The target is a DUF2171 domain-containing protein from Cyanophyceae.

Target sequence: MNVSQIKEHLPVYAEGPGGLEGASDTHIGNIDSVEGGNYVKLTKNNAPDGQHHWFPISWVRAVDERAVYLNKTVDEVAKELLNEQPAGV

Starting nanobody, numbered sequentially along the chain: EVQLVESGGGVVQPGGSLRLSCAASGFEVGLQAMYWYRQAAGIERELIASINVRGITKYVDSVKGRFTISRDNSENTMYLQMNSLRAEDTGLYYCTAYLLVADPDRGLRLAPYWGQGTLVTVSS

Co-folded model of the target and the binder:
Amino acid sequence: MNVSQIKEHLPVYAEGPGGLEGASDTHIGNIDSVEGGNYVKLTKNNAPDGQHHWFPISWVRAVDERAVYLNKTVDEVAKELLNEQPAGV
Amino acid sequence: EVQLVESGGGVVQPGGSLRLSCAASGFEVGLQAMYWYRQAAGIERELIASINVRGITKYVDSVKGRFTISRDNSENTMYLQMNSLRAEDTGLYYCTAYLLVADPDRGLRLAPYWGQGTLVTVSS
């Protein structure tokens, strides 16, 4: 929603599995930076493979003072997360 | 290494109470959604309760008002308080987390982690 709320170090959550509505947060990484206003970079220290990953800012469903929440499932994140810095905007 | 260890199961009379524990290692319980499942004989595992990272809890109708999920981040442990137990609550209870992991050959994937289960028997 508000890009300025996307602060370095915030944890990022995708929608996890389960049938109980609103309870399915799965940690996918932590914010490193917002790049070009279009992409979000994740830290490598919190990545399972030790590498930076990127996702489009359009994936952000909500941001609060504790976390960033995506409109993507963990399976979608695993398939679509970028392994290289995106070219331009 | 990720591990989940359930404990606190036992034999109890109808109307009784039990408190189950799920001790976690290899990740922080406060940073993941976590889940309780149960499995009665001859039935598929049933998701019965969940707690998200914001502390919001959800329950299936059959346990709502009787079961309470909670966690203690300093002990890295999730709990299930079970009150007003009924015979139909008998089963093997599992705690679960789903974590994003990396395989060297397969990249990122979602991995379920289960404990071994703790048995709850409600009988007169």

All structures and outcomes here are computed rather than measured, with each effect read from a comparison of predicted interfaces.

## Candidate 1: L100F

With L100F in the binder's CDR3, the modelled interface improves over the starting design. Leucine rests against target I28 and P48, and phenylalanine keeps both while reaching target V74 and A78. The larger ring probably fills this hydrophobic patch more completely. This candidate becomes the reference, the best design so far and the base for the next mutation.

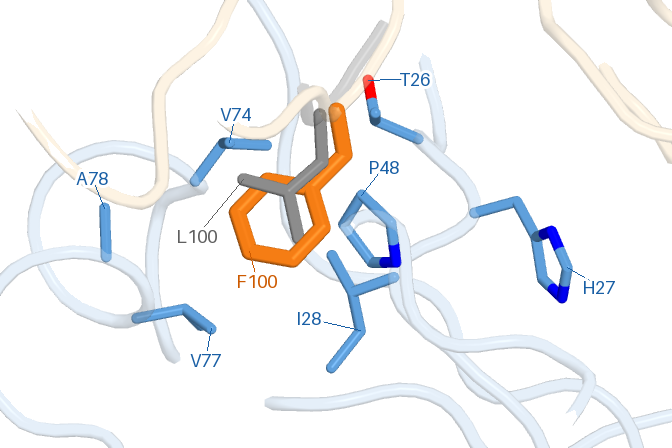
L100F, with the old side chain gray, the new one orange and target residues, including I28, P48, V74 and A78, blue. Each close-up shows one of several predicted models, with close polar atoms joined by dashes; some don't hold up in repeat predictions, and the text doesn't count them.

## Candidate 2: Q32N

Q32N in CDR1 leaves the modelled interface essentially unchanged. Glutamine only grazes target T26 and H27, and the shorter asparagine grazes H27 alone. Losing so light a contact seems to cost little, and the reference keeps Q32.

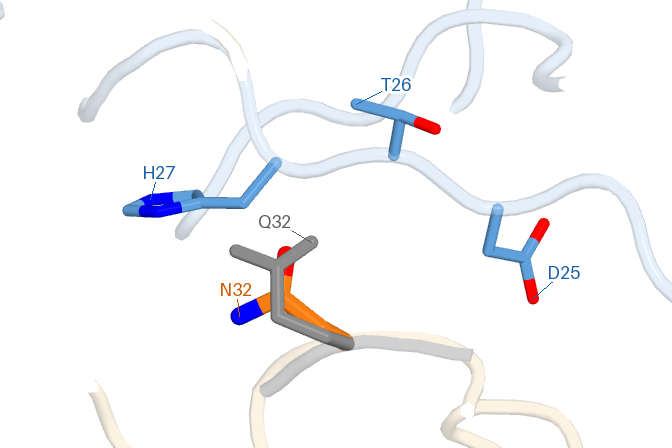
Q32N beside target D25, T26 and H27.

## Candidate 3: P112D

The modelled interface improves with P112D, near the end of CDR3. Neither proline nor aspartate makes a consistent contact with the target, so the contacts do not explain the gain. Removing proline's backbone constraint might help the loop settle, but that is conjecture. The reference is now L100F + P112D.

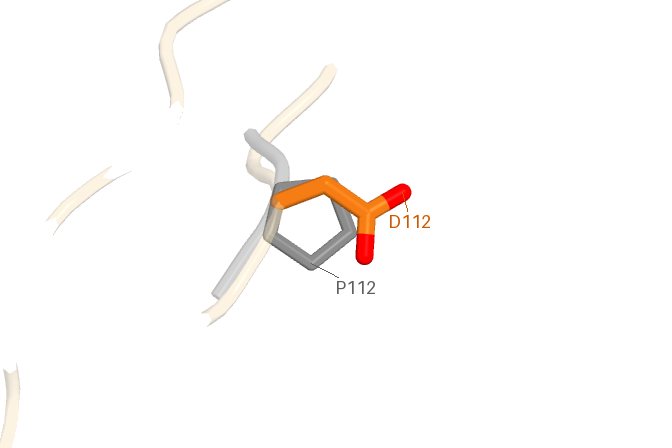
P112D, with no target residue near enough to be drawn.

## Candidate 4: R109Y

R109Y in CDR3 makes no appreciable difference to the modelled interface. Arginine and tyrosine both just brush target A78, although neighbouring binder L108 gains packing against target P48. Trading a positive charge for an aromatic ring to so little effect suggests a peripheral position. The mutation is not kept.

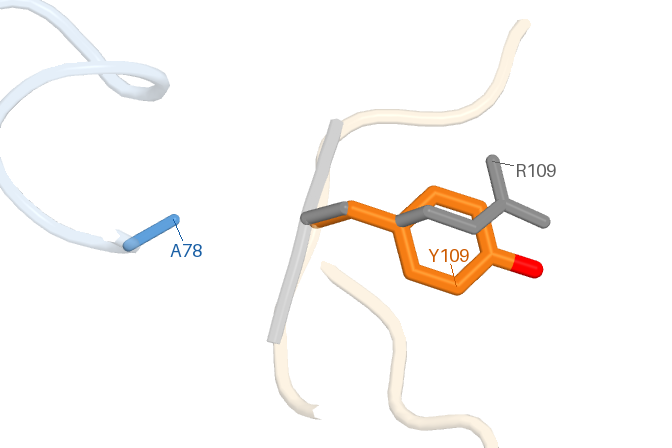
R109Y next to target A78.

## Candidate 5: V101Y

When V101Y goes into CDR3, the modelled interface deteriorates. Valine has only marginal contact with target P48, and tyrosine does no more despite its size. The contacts give no clear cause, though the loop may accommodate a bulky ring poorly here. V101 stays in the reference.

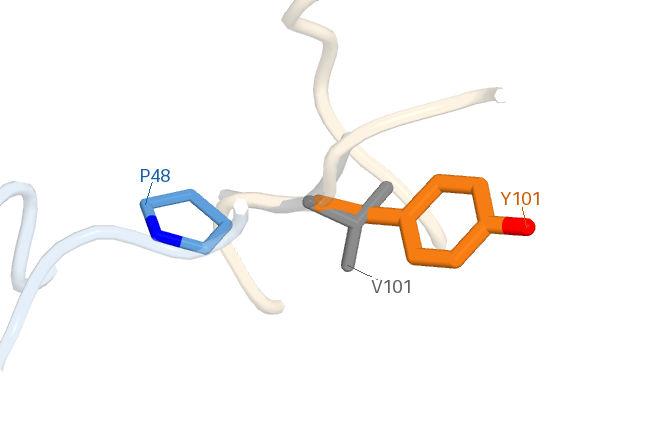
V101Y next to target P48.

## Candidate 6: L108W

L108W in CDR3 makes the modelled interface deteriorate sharply. Leucine lies against target D49 and A78, and tryptophan adds target P48 and H53. CDR1 is affected too: binder L31 gains packing with target P11 and H27, while binder Q32 loses a hydrogen bond to the backbone of target H27.

The indole may be too large to fit without shifting the binder, so touching more residues need not mean a better fit. The reference keeps L108.

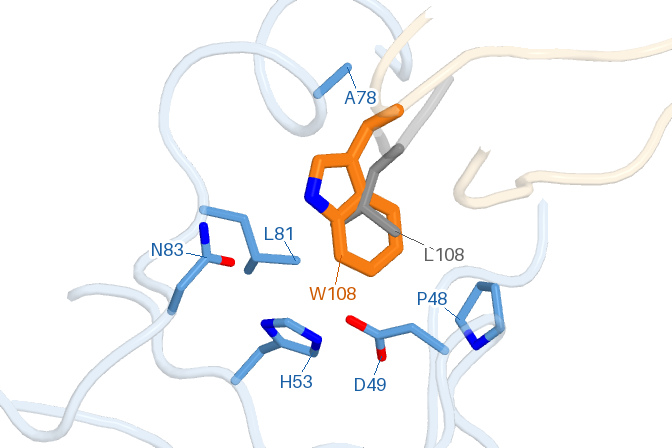
L108W among target P48, D49, H53, A78 and L81.

## Candidate 7: A102F

The modelled interface holds steady with A102F in CDR3. Alanine already sits against target P48 and D49, and phenylalanine finds no further partner. Elsewhere, binder V60 picks up target L20 and binder L108 picks up target P48, with no net benefit. The ring appears to be tolerated but unnecessary, and it is not carried forward.

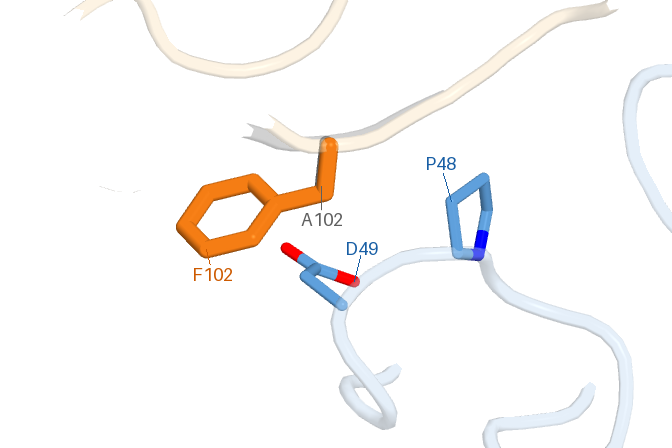
A102F alongside target P48 and D49.

## Candidate 8: L110G

L110G removes a CDR3 side chain, and the modelled interface improves. Leucine packs against target P17 and V74, whereas glycine hardly reaches V74. In exchange, binder Y98 gains target G16 and V74, and binder L31 gains target H27, although binder Q32 loses its hydrogen bond to the H27 backbone.

A plausible reading is that leucine occupies space that Y98 can use better, and glycine's flexibility may help as well. The reference becomes L100F + L110G + P112D.

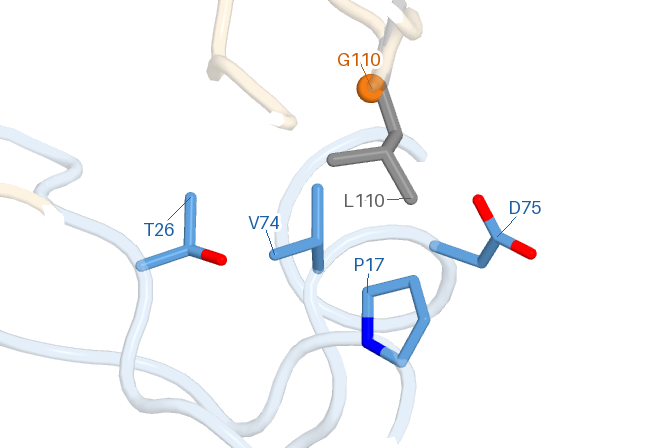
L110G with target P17, T26, V74 and D75.

## Candidate 9: Q32Y

With Q32Y in CDR1, the modelled interface deteriorates. Tyrosine turns glutamine's glancing contact with target T26 and H27 into real packing, which does not itself explain a loss. A large ring may simply sit awkwardly against this polar stretch of strand. The reference is unchanged.

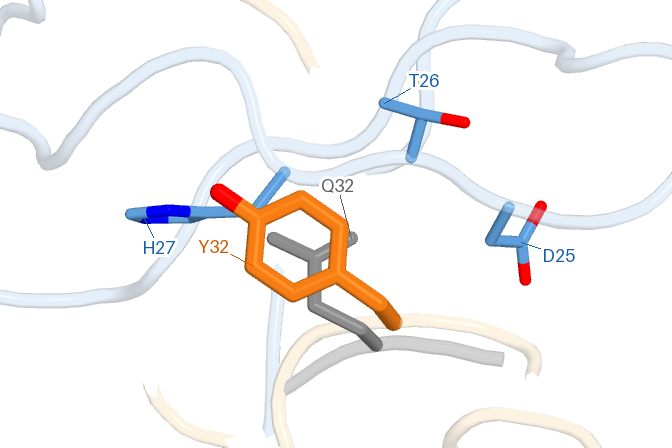
Q32Y beside target D25, T26 and H27.

## Candidate 10: F100I

The modelled interface deteriorates on making F100I in CDR3. In the current reference, phenylalanine spans target I28, P48, V74, V77, A78 and L81. Isoleucine loses V77 and L81, and the return of the hydrogen bond from binder Q32 to the target H27 backbone does not compensate.

Both leucine and isoleucine have now fared worse than phenylalanine, suggesting that this patch needs the ring's reach as well as hydrophobicity. F100 stays.

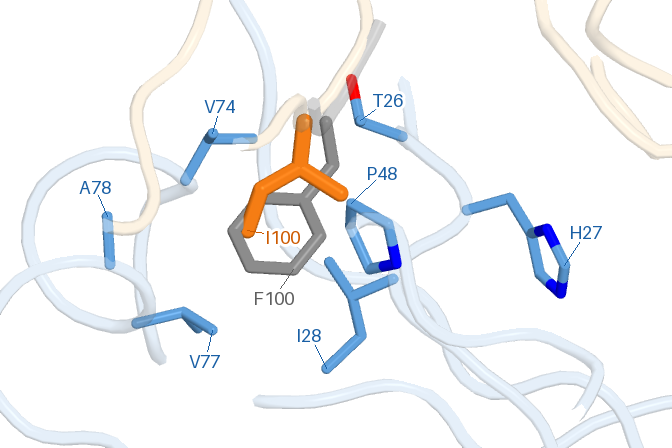
F100I among target I28, P48, V74, V77 and A78.

## Candidate 11: Y98N

Y98N in CDR3 causes the modelled interface to deteriorate. Tyrosine covers target G16, P17 and V74, while asparagine keeps only P17 and forms a hydrogen bond to target T26. Binder Q32 and A33 gain hydrogen bonds to the backbones of target H27 and D25, respectively, and binder L31 loses H27. These polar contacts apparently cannot replace the ring's broad packing, so Y98 is retained.

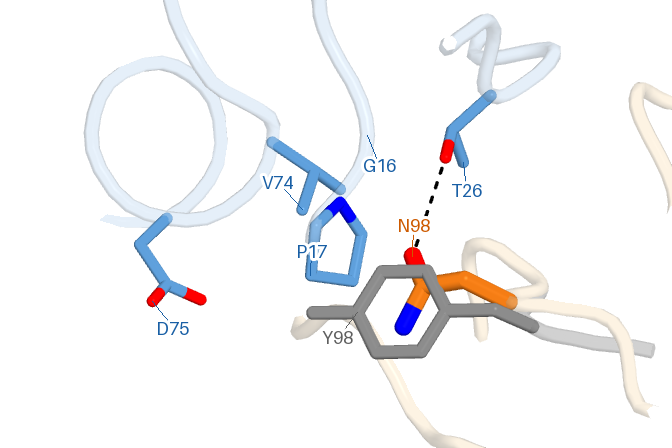
Y98N with target G16, P17, T26 and V74.

## Candidate 12: G110K

After G110K in CDR3, the modelled interface deteriorates. Glycine only skims target V74, whereas lysine lies against target P17, V74 and D75. Meanwhile, binder Y98 loses target G16 and V74, and binder L31 loses target H27, even as binder Q32 and A33 regain hydrogen bonds to the target backbone.

This largely reverses the contact changes of L110G, supporting the idea that a sizeable side chain here competes with Y98. The reference keeps glycine.

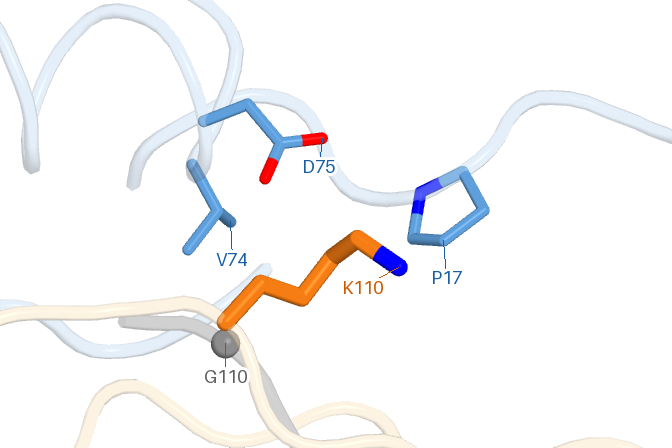
G110K near target P17, V74 and D75.

## Candidate 13: V101T

V101T in CDR3 leaves the modelled interface about where it was. Threonine, like valine, makes only faint contact with target P48. Binder Y98 loses target G16 and binder F100 loses target V74, without an evident penalty. Set beside V101Y, this suggests that compact shape matters more here than polarity. The mutation is not adopted.

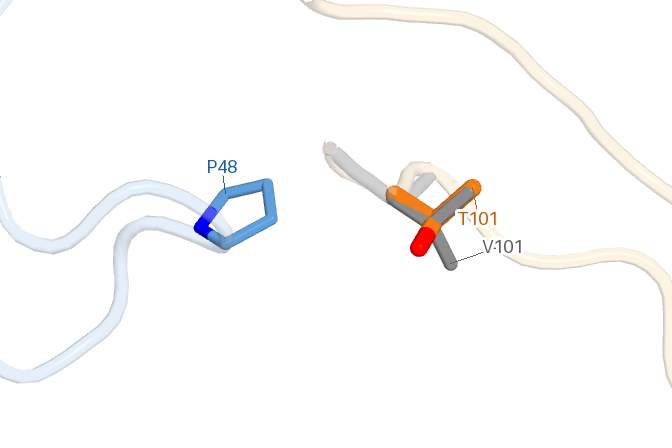
V101T next to target P48.

## Candidate 14: Q32N

Tried on the current reference, Q32N has no clear effect on the modelled interface. As before, shortening this CDR1 side chain drops a slight contact with target T26 and keeps one with H27. The two amides look interchangeable in both backgrounds, and Q32 remains.

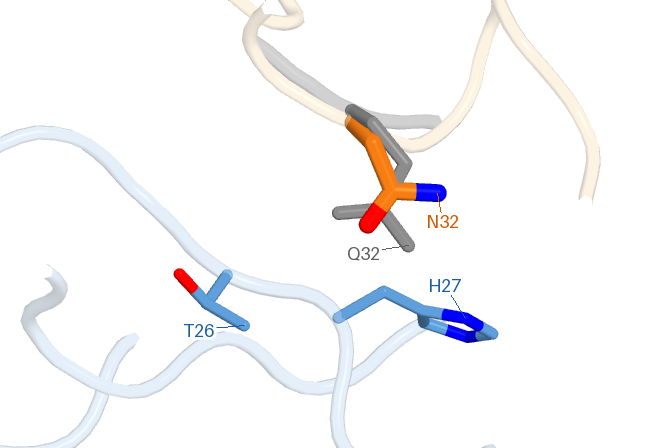
Q32N beside target T26 and H27.

## Candidate 15: Q32R

The modelled interface deteriorates with Q32R in CDR1. Arginine brushes target D25 as well as glutamine's neighbours, target T26 and H27, but forms no salt bridge. Binder L31 also gains a backbone-to-backbone hydrogen bond with target H27. The contacts leave the loss unexplained, though together with Q32Y it hints that residues larger than glutamine fit poorly. Arginine is not kept.

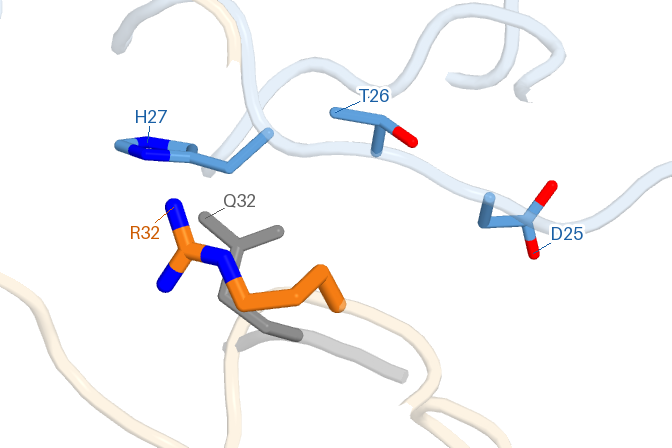
Q32R beside target D25, T26 and H27.

## Candidate 16: A102K

A102K in CDR3 brings no real change to the modelled interface. Lysine meets target P48 and D49 just as alanine does, and binder L108 loses its packing with target A78. A positive charge beside D49 looks attractive, but no salt bridge appears, which may be why it adds nothing. The reference keeps A102.

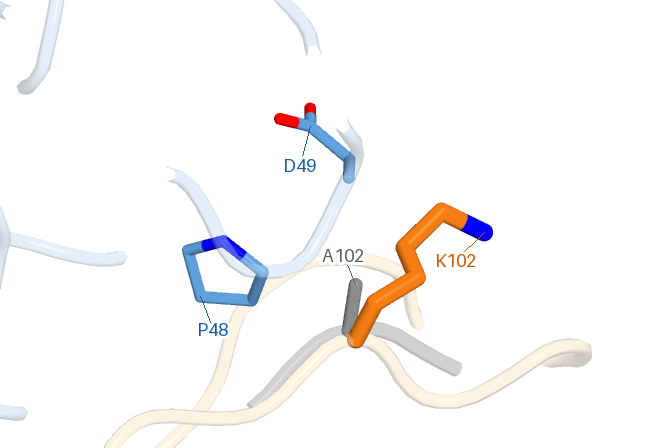
A102K alongside target P48 and D49.

## Candidate 17: L31I

With L31I in CDR1, the modelled interface stays level. Leucine rests on target P11 and H27. Isoleucine keeps H27, gives up P11 and makes a hydrogen bond from its own backbone to target Y13. That looks like an even trade between similar hydrophobic residues, and L31 stays in place.

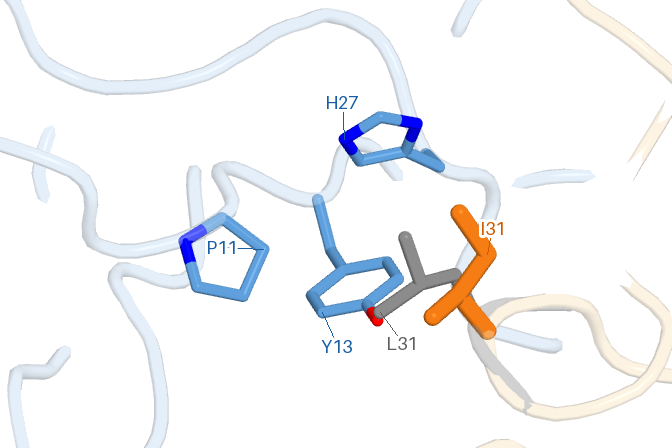
L31I with target P11, Y13 and H27.

## Candidate 18: L31S

L31S in CDR1 makes the modelled interface deteriorate. Serine loses leucine's packing with target P11 and H27, while its backbone bonds to target Y13 and binder Q32 and A33 regain hydrogen bonds to the target backbone. Isoleucine makes the same Y13 bond but keeps H27 and does no harm, so the missing side-chain packing is the likely cost. The reference retains leucine.

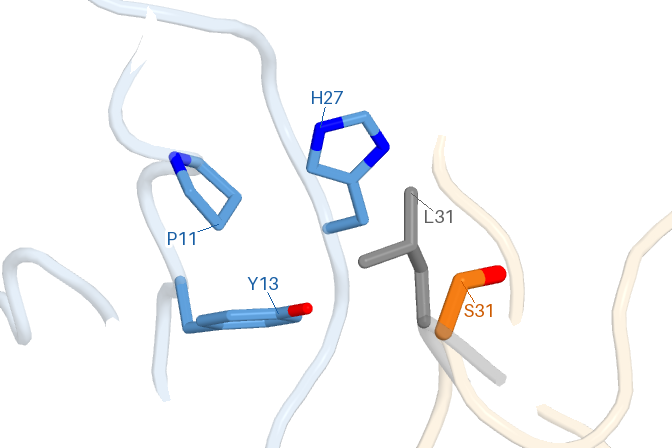
L31S with target P11, Y13 and H27.

## Candidate 19: Y98F

The modelled interface is much the same with Y98F in CDR3. Phenylalanine keeps tyrosine's packing against target P17 and V74 and loses only G16. Taken with Y98N, this implies that the ring does most of the work and the hydroxyl is dispensable. The reference keeps Y98.

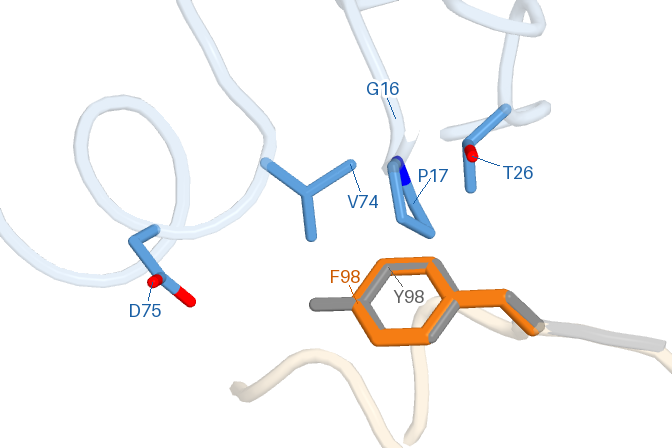
Y98F with target G16, P17, T26 and V74.

## The final design

The best design is L100F + L110G + P112D, reached at candidate 8. Its modelled interface improves greatly on that of the starting nanobody and is predicted with confidence.

Final sequence: EVQLVESGGGVVQPGGSLRLSCAASGFEVGLQAMYWYRQAAGIERELIASINVRGITKYVDSVKGRFTISRDNSENTMYLQMNSLRAEDTGLYYCTAYLFVADPDRGLRGADYWGQGTLVTVSS

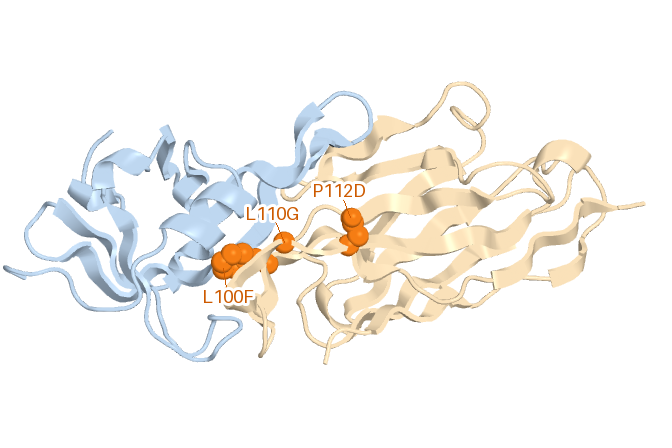
The whole final complex, with the target pale blue, the binder pale orange and the side chains that differ from the start as orange spheres.

## What this target wants from a binder

The predictions favor two aromatic residues in CDR3. Phenylalanine at binder position 100 covers the hydrophobic patch of target I28, P48, V74, V77, A78 and L81, while tyrosine or phenylalanine at 98 lies against target P17 and V74. Glycine at binder position 110 is preferred to leucine or lysine, probably because it leaves room for the ring at 98. Aspartate is preferred to proline at 112, for reasons the contacts do not reveal.

Around this core, the predictions favor leucine or isoleucine at binder position 31, against target H27, and leucine over tryptophan at 108, against target P48, D49 and A78. Glutamine or asparagine suits binder position 32, while 102 and 109 tolerate the substitutions tried. The final model also has binder Y35 hydrogen-bonded to target S24, binder L47 against target G19 and L20, binder V53 against target Y13 and D25, and binder K58 in a salt bridge with target E21, though no candidate tests these positions.

On this evidence, avoid tryptophan at binder position 108 above all, along with tyrosine or arginine at 32, tyrosine at 101, serine at 31 and loss of the ring at 98 or 100. Extra hydrogen bonds repeatedly fail to make up for lost packing in these models, so well-fitted nonpolar surface appears to be the thing to protect.